# Mutations in a minibinder against a DUF222 domain-containing protein

The target was a DUF222 domain-containing protein from Actinomycetota.

Target sequence, possibly a single domain: MLLAIYLNDHLAGATVGRELSRRAAATNRDTTYGSFLDDLARDVQEDRESLLAIMRALDVRVDRLKVAGGWGAEKLGRLKLNGRLRGYSPLSRVVELEALALGVRGKLAMWRSLEMLEPQRPQLADARLSDLAARAERQLTGLEEQRLRAVAEAFG

Starting binder sequence: KTIKEIAKEAQKEFEKEAKKSGLSDDQKSEATAIFAGLLNLAADAAEEDPDIDEDDFRSFADKQYRLYVNFILN

This is the structural model for those sequences.
């Protein structure tokens, strides 16, 4: 089923996003970015749970190997960035905020895809997809604000 | 071979490739630990899921090995 592949690919991405947002929040706790990243990490966790609930409602099995791959991909990317920059730097923050924004944009696309399918799939009725999409839009707005602040600090 | 044996063999092969890389000793150690963590997590998942057989896991491990070698070591 093509929908199962699509949702499992997004679940793998959501797993990357969960790990990245948790680490970004921890690393930036004592900065002006800390409050936003704490809220984002909580939201990303909740949105991943919403995806899992949708997959259960649609009787879509979780691909546990693909999820493990998502976890590993996040760790690999962090290793490459930190090794190149010899630790966490103002550039690290810019790159992480950009990666988070790309991930949230992909999540928004998934919510909108599911909204298109909702008329023919009553299992989606309780998902509140328009709320999830609006939430992703707010996350993108906040991420852009933080990203531009980080750009000014890193390159300014 | 068992799923755990496949995971161990892939980890040993990755260690060999990491030695050929230009990475520092710390980077080699960390890259090896990340790959081991990934395969051990996946092996645990595969052993708990009757729909994942040995060939499924081998395919996954081979794909991850190629991705990690290409991403870190090239």
């Amino acid at each position: 089923m093509l929908l199962a592949i699509y949702l499992n690919d997004h679940l793998a991405g959501a797993t990357v996003g969960r790990e990245l947002s948790r680490r970004a929040a921890a690393t930036n706790r004592d900065t002006t970015y800390g409050s936003f990243l704490d809220d984002l990490a909580r939201d990303v966790q909740e949105d991943r749970e919403s995806l899992l609930a949708i997959m259960r409602a649609l009787d879509v099995r979780v691909d546990r190997l693909k999820v493990a791959g998502g976890w590993g991909a996040e760790k690999l990317g962090r290793l490459k960035l930190n090794g190149r920059l010899r630790g966490y730097s103002p550039l690290s923050r810019v790159v992480e905020l950009e990666a988070l924004a790309l991930g949230v944009r992909g999540k928004l696309a998934m919510w909108r895809s599911l909204e298109m399918l909702e008329p023919q799939r009553p299992q989606l009725a309780d998902a509140r997809l328009s709320d999830l999409a609006a939430r992703a839009e707010r996350q993108l707005t906040g991420l852009e604000e933080q990203r531009l602040r980080a750009v000014a600090e890193a390159f300014g | 071979k068992t799923i755990k044996e496949i995971a161990k063999e892939a980890q040993k092969e990755f260690e060999k490739e990491a030695k050929k890389s230009g990475l520092s000793d710390d980077q080699k150690s960390e890259a090896t630990a990340i790959f081991a963590g990934l395969l051990n997590l996946a092996a645990d998942a595969a052993e708990e899921d009757p729909d994942i057989d040995e060939d499924d896991f081998r395919s996954f491990a081979d794909k991850q090995y190629r991705l990690y070698v290409n991403f870190i070591l090239n």

All structures and binding effects described here were computed rather than measured, and should be read as predictions.

## L38Y and A45R

Here L38Y and A45R, both in binder helix 2, were examined. L38 had rested against target A68, and A45 against target R64. Predicted binding was diminished, so the starting design remained the template, the best design so far and the basis for the next variant. The variant could not be placed reliably on the target. Either larger side chain may have crowded the interface, and arginine may have repelled target R64.

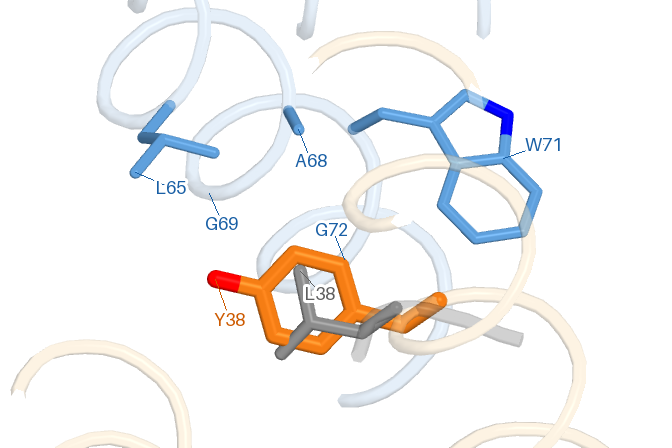
L38Y beside target L65, A68, G69, W71 and G72, with the old side chain in gray, the new one in orange and target residues in blue. Throughout, dashed lines are the polar contacts of just the one model drawn; some don't hold up in repeat predictions, and the text doesn't count them.

## A42Y

Binder A42, in helix 2, had only grazed target L65 and A68. In the A42Y variant, predicted recognition of the target was poorer than in the template. No dependable binding arrangement emerged, which suggested that the space around the alanine was too small for an aromatic ring.

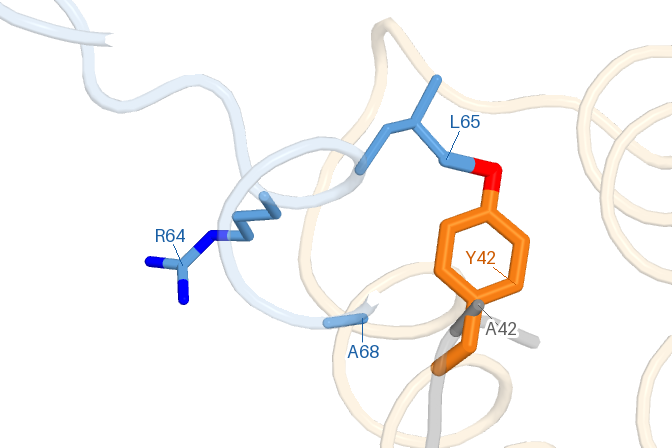
A42Y with target R64, L65 and A68.

## Q64M and Y68N

In binder helix 3, Q64 had made no consistent target contact, while Y68 had hydrogen-bonded to the backbone of target G72 and leaned on target L76. Together, Q64M and Y68N disfavored modelled binding. The variant's position on the target was uncertain. Asparagine was probably too short to fill the ring's place, although Q64M may also have contributed.

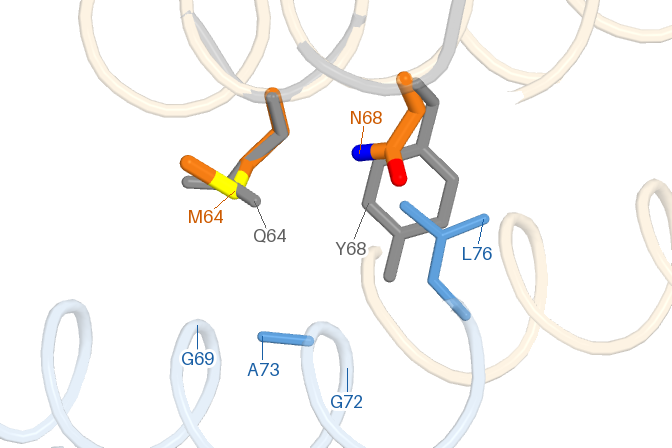
Y68N and Q64M laid onto the template's pose, with target G69, G72, A73 and L76.

## G37V and F60Q

Binder G37, in helix 2, had brushed target W71, and F60, in helix 3, had covered target L65 and G69. The G37V and F60Q changes seemed to hurt predicted binding. The modelled complex was too uncertain to show new contacts. Polar glutamine was plausibly a poor match for a nonpolar patch, and β-branched valine may have fitted the helix badly.

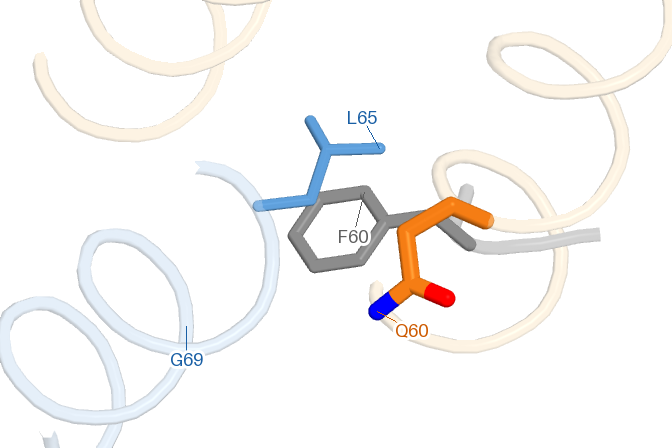
F60Q with target L65 and G69.

## E30L and D49W

Binder E30, in helix 2, had lain against target L79, and D49, in the following loop, had formed a salt bridge with target R61. E30L and D49W, applied together, yielded a binder predicted to be looser. It had no well-defined placement. Loss of the salt bridge was one possible cause, but the two mutations were not separated.

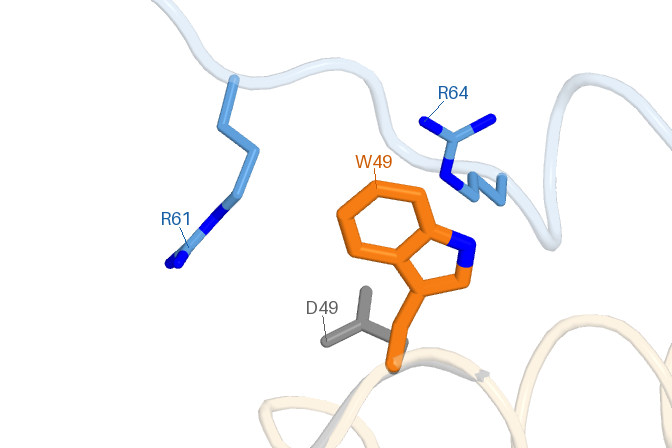
D49W with target R61 and R64.

## Y68N and I72M

Here Y68N was examined with I72M, also in helix 3. Binder Y68 had engaged target G72 and L76, whereas I72 had lacked a steady partner. Computed binding was diminished, and no trustworthy complex resulted. Both variants carrying Y68N had now fallen short, pointing to the missing ring as a likely cause without isolating it.

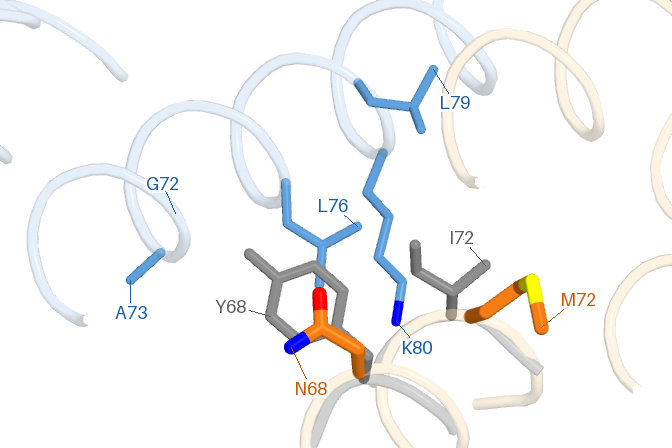
Y68N and I72M with target G72, A73, L76, L79 and K80.

## G37A and L41K

One turn apart in binder helix 2, G37 had made only glancing contact with target W71, and L41 had sat against target A68. In the G37A and L41K variant, predicted recognition was greatly improved, and this became the template.

Both new side chains lay against target W71. Alanine stabilizes helices relative to glycine and offers a methyl group to the indole ring. Lysine can lay its hydrocarbon stem along such a ring while keeping its charge solvated. Either effect, or both, could have produced the gain.

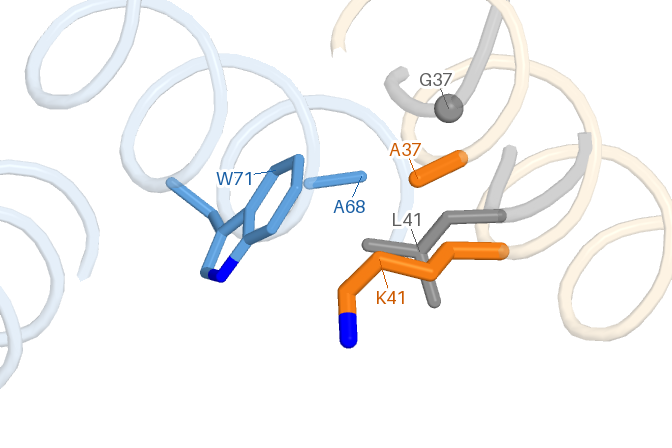
L41K and G37A with target A68 and W71.

## D56K

Binder D56, in helix 3, had scarcely reached target L65. D56K, at the edge of the binding region, had a roughly neutral influence on predicted binding and was not kept. Lysine made the same marginal contact, so the charge here probably mattered little. A backbone hydrogen bond appeared between binder F71 and target K80, without evident benefit.

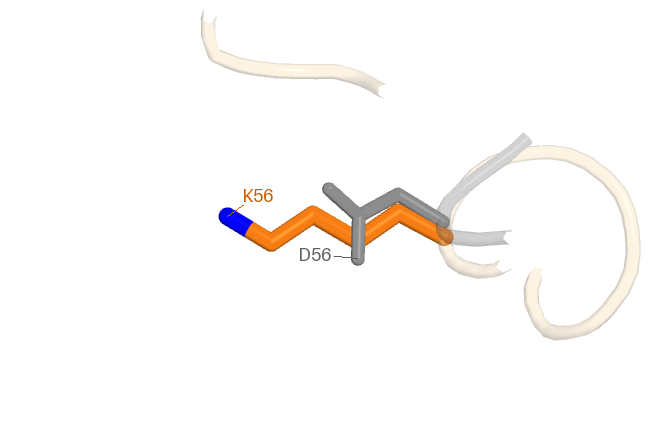
D56K, with no target residue near enough to be drawn.

## L38N and A42I

In the template's helix 2, L38 had nestled against target A68 and W71, and A42 had skimmed target L65 and A68. The L38N and A42I changes seemed to hurt predicted binding badly. No reliable pose was found. Asparagine may have put a polar amide into a hydrophobic contact, while isoleucine may have overfilled the alanine's space.

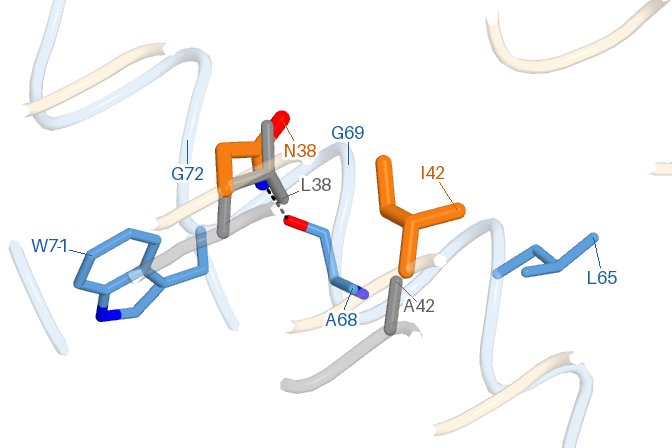
L38N and A42I with target L65, A68, G69, W71 and G72.

## D51H

Binder D51, in the loop between helices 2 and 3, had lain against target R61 and formed a salt bridge with it. D51H, applied alone, yielded a binder predicted to be tighter, which became the template.

Histidine stayed against target R61, with a hydrogen bond replacing the salt bridge. An imidazole can both accept a hydrogen bond and present a flat face to arginine, which may have suited this spot better than a negative charge.

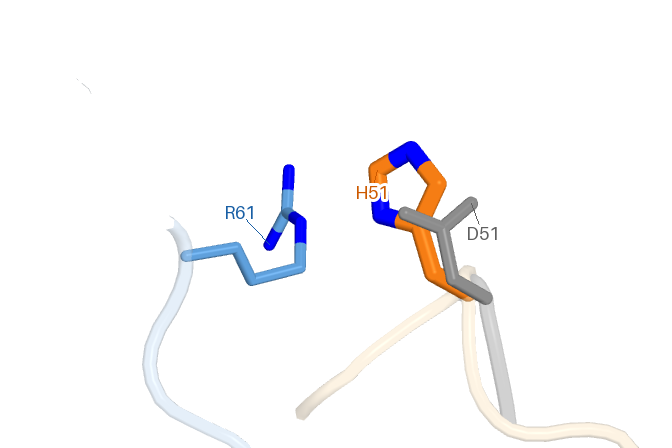
D51H with target R61.

## A37M and Y68Q

Here A37M and Y68Q were examined. Binder A37 had contacted target W71, and Y68 had held target G72 and L76. Predicted binding was diminished.

Binder M37 still met target W71, and Q68 still met target L76, but the hydrogen bond to target G72 was gone. Binder I34 gained contact with target L76, and L38 with target G72, while F71 exchanged target L76 and L79 for G77. Extra bulk at binder position 37 or loss of the ring at 68 may have shifted the packing unfavorably.

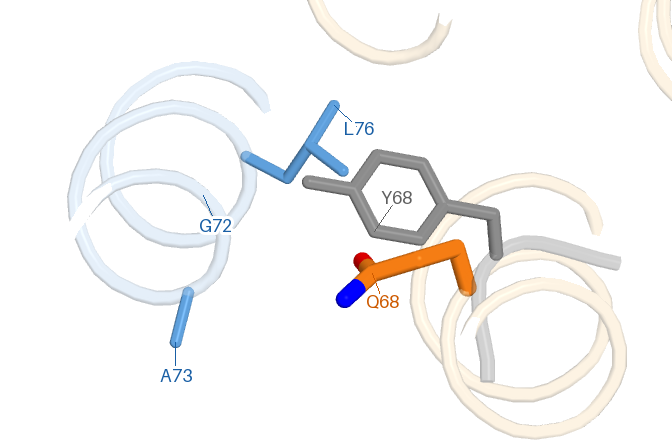
Y68Q with target G72, A73 and L76.

## A42Y and D56S

Binder A42 had lightly touched target L65 and A68, and D56 had just reached target L65. In the A42Y and D56S variant, predicted recognition was far poorer than in the template. Its placement could not be resolved. Crowding by tyrosine was the likelier cause, since A42Y alone had been unfavorable and position 56 had tolerated lysine.

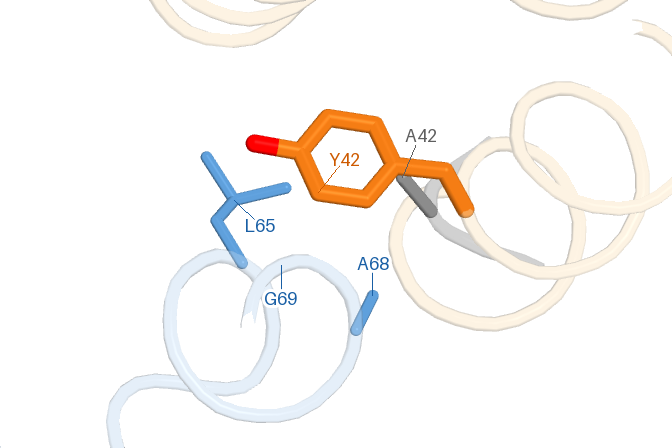
A42Y with target L65, A68 and G69.

## D56K on the H51 template

Binder D56 still had only a faint contact with target L65 in this template. D56K had an essentially neutral influence on modelled binding and was not carried forward. This time lysine settled against target L65, but that peripheral contact apparently added little.

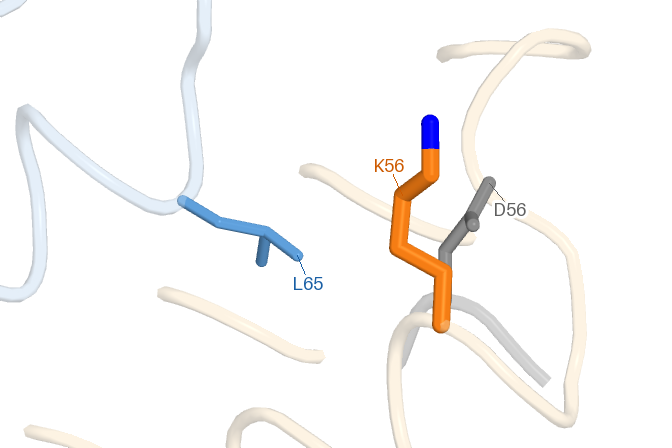
D56K with target L65.

## K41F and N74L

Binder K41 had lain along target W71, and the C-terminal N74 had made no lasting target contact. The K41F and N74L changes seemed to hurt computed binding.

Binder F41 met target A68 instead of W71, as the original leucine had, and L74 only grazed target K80. Binder L38 gained target W71 and G72, while F71 gained a backbone hydrogen bond with target K80 and lost target L79. These additions may not have made up for removing the lysine from the target's indole.

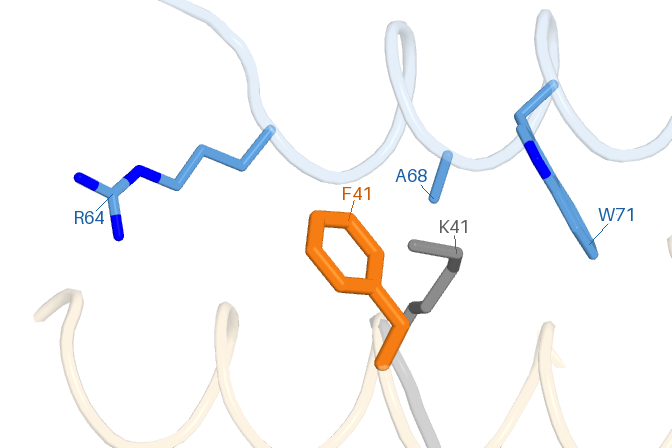
K41F with target R64, A68 and W71.

## K41M and Y68F

Binder K41 had contacted target W71, and Y68 had combined a hydrogen bond to the target G72 backbone with packing against target L76. K41M and Y68F, applied to the template, yielded a binder expected to be looser.

Binder M41 touched target A68 and W71, and F68 kept target L76 but lost the hydrogen bond. Binder L38 added target W71 and G72, and F60 added target A68. More nonpolar contact was therefore not enough. The cost may have come from losing the charge, or from removing the hydroxyl with nothing in its place.

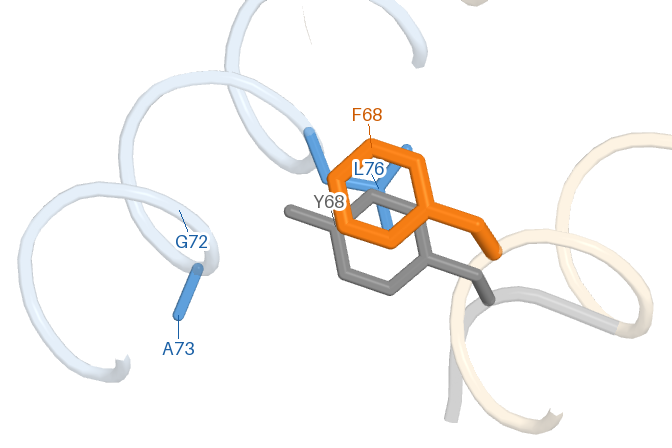
Y68F with target G72, A73 and L76.

## K41R and Y68W

Here K41R and Y68W were examined, replacing the lysine on target W71 and the tyrosine on target G72 and L76. Predicted binding was enhanced, and the variant became the template.

Binder R41 stayed on target W71. W68 lacked the tyrosine's hydrogen bond but spread across target G72, L76 and L79. The broader ring may have compensated by covering the surface exposed at the glycine, and arginine may have suited the target's indole through a cation–π interaction. Neither mutation was tested alone. Binder L38 and F71 changed contacts just as in the K41F and N74L variant, so those shifts did not explain the gain.

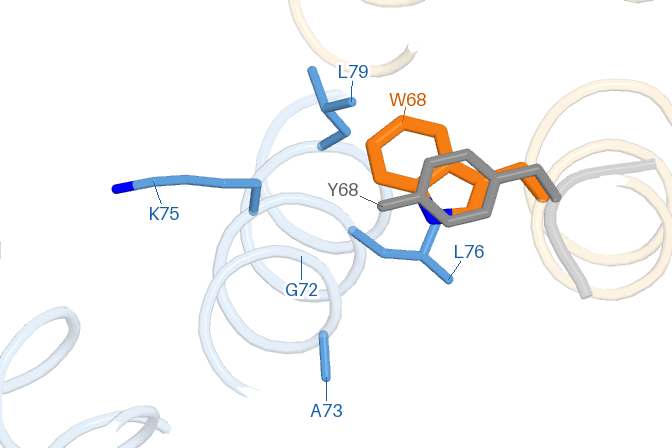
Y68W with target G72, A73, K75, L76 and L79.

## F57L and F71L

In binder helix 3, F57 had brushed target L65, while F71 had rested on target L76 and made a backbone hydrogen bond with target K80. In the F57L and F71L variant, predicted recognition was about equal to that of the template, which was retained.

Binder L57 still brushed target L65, and L71 kept target L76 without the hydrogen bond. Binder E48 gained packing against target R64, and F60 against target A68. Leucine apparently supplied enough hydrophobic surface at both positions.

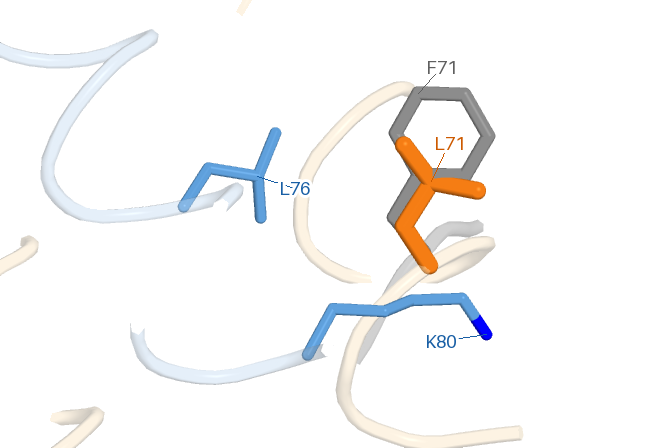
F71L with target L76 and K80.

## The resulting design

The best design was the K41R and Y68W variant. It differed from the start by G37A, L41R, D51H and Y68W, had a confidently modelled interface, and was predicted to bind far better.

Final binder sequence: KTIKEIAKEAQKEFEKEAKKSGLSDDQKSEATAIFAALLNRAADAAEEDPHIDEDDFRSFADKQYRLWVNFILN

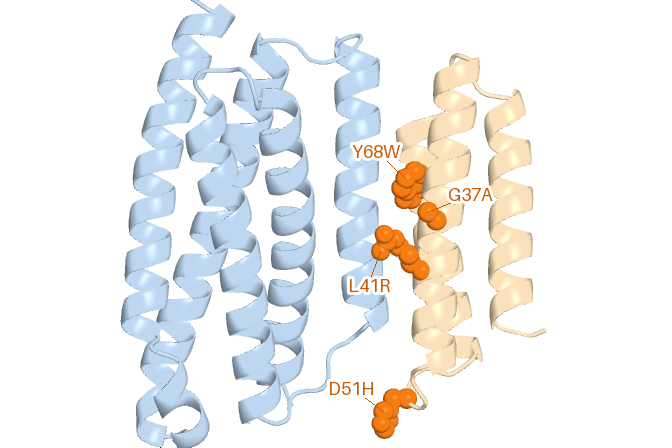
The final complex, with the target in pale blue, the binder in pale orange and the side chains that differ from the start as orange spheres.

## What the predictions favored

The predictions favored a binder whose helices 2 and 3 covered the largely nonpolar target surface from L65 to L79. Binder I34, A37, L38 and R41 gathered around target W71. The best combinations had a small alanine at position 37 and a long, positive side chain at 41.

In binder helix 3, F60 covered target L65 and G69, while L67, W68, F71 and I72 surrounded target L76. Position 68 did best with a large aromatic residue, either hydrogen-bonding tyrosine or broader tryptophan. Positions 57 and 71 accepted leucine, and 56 tolerated a charge reversal.

At the polar end of the site, binder E48 formed a salt bridge with target R64, and histidine at binder position 51 was preferred over aspartate as a partner for target R61.

The predictions disfavored bulk at binder position 42. They also went against variants with asparagine or tyrosine at 38, polar amides at 60 or 68, residues larger than alanine at 37, hydrophobic residues at 41, arginine at 45, or hydrophobic replacements for E30 and D49. Apart from position 42, these cautions came from paired mutations, so each position's share remained uncertain.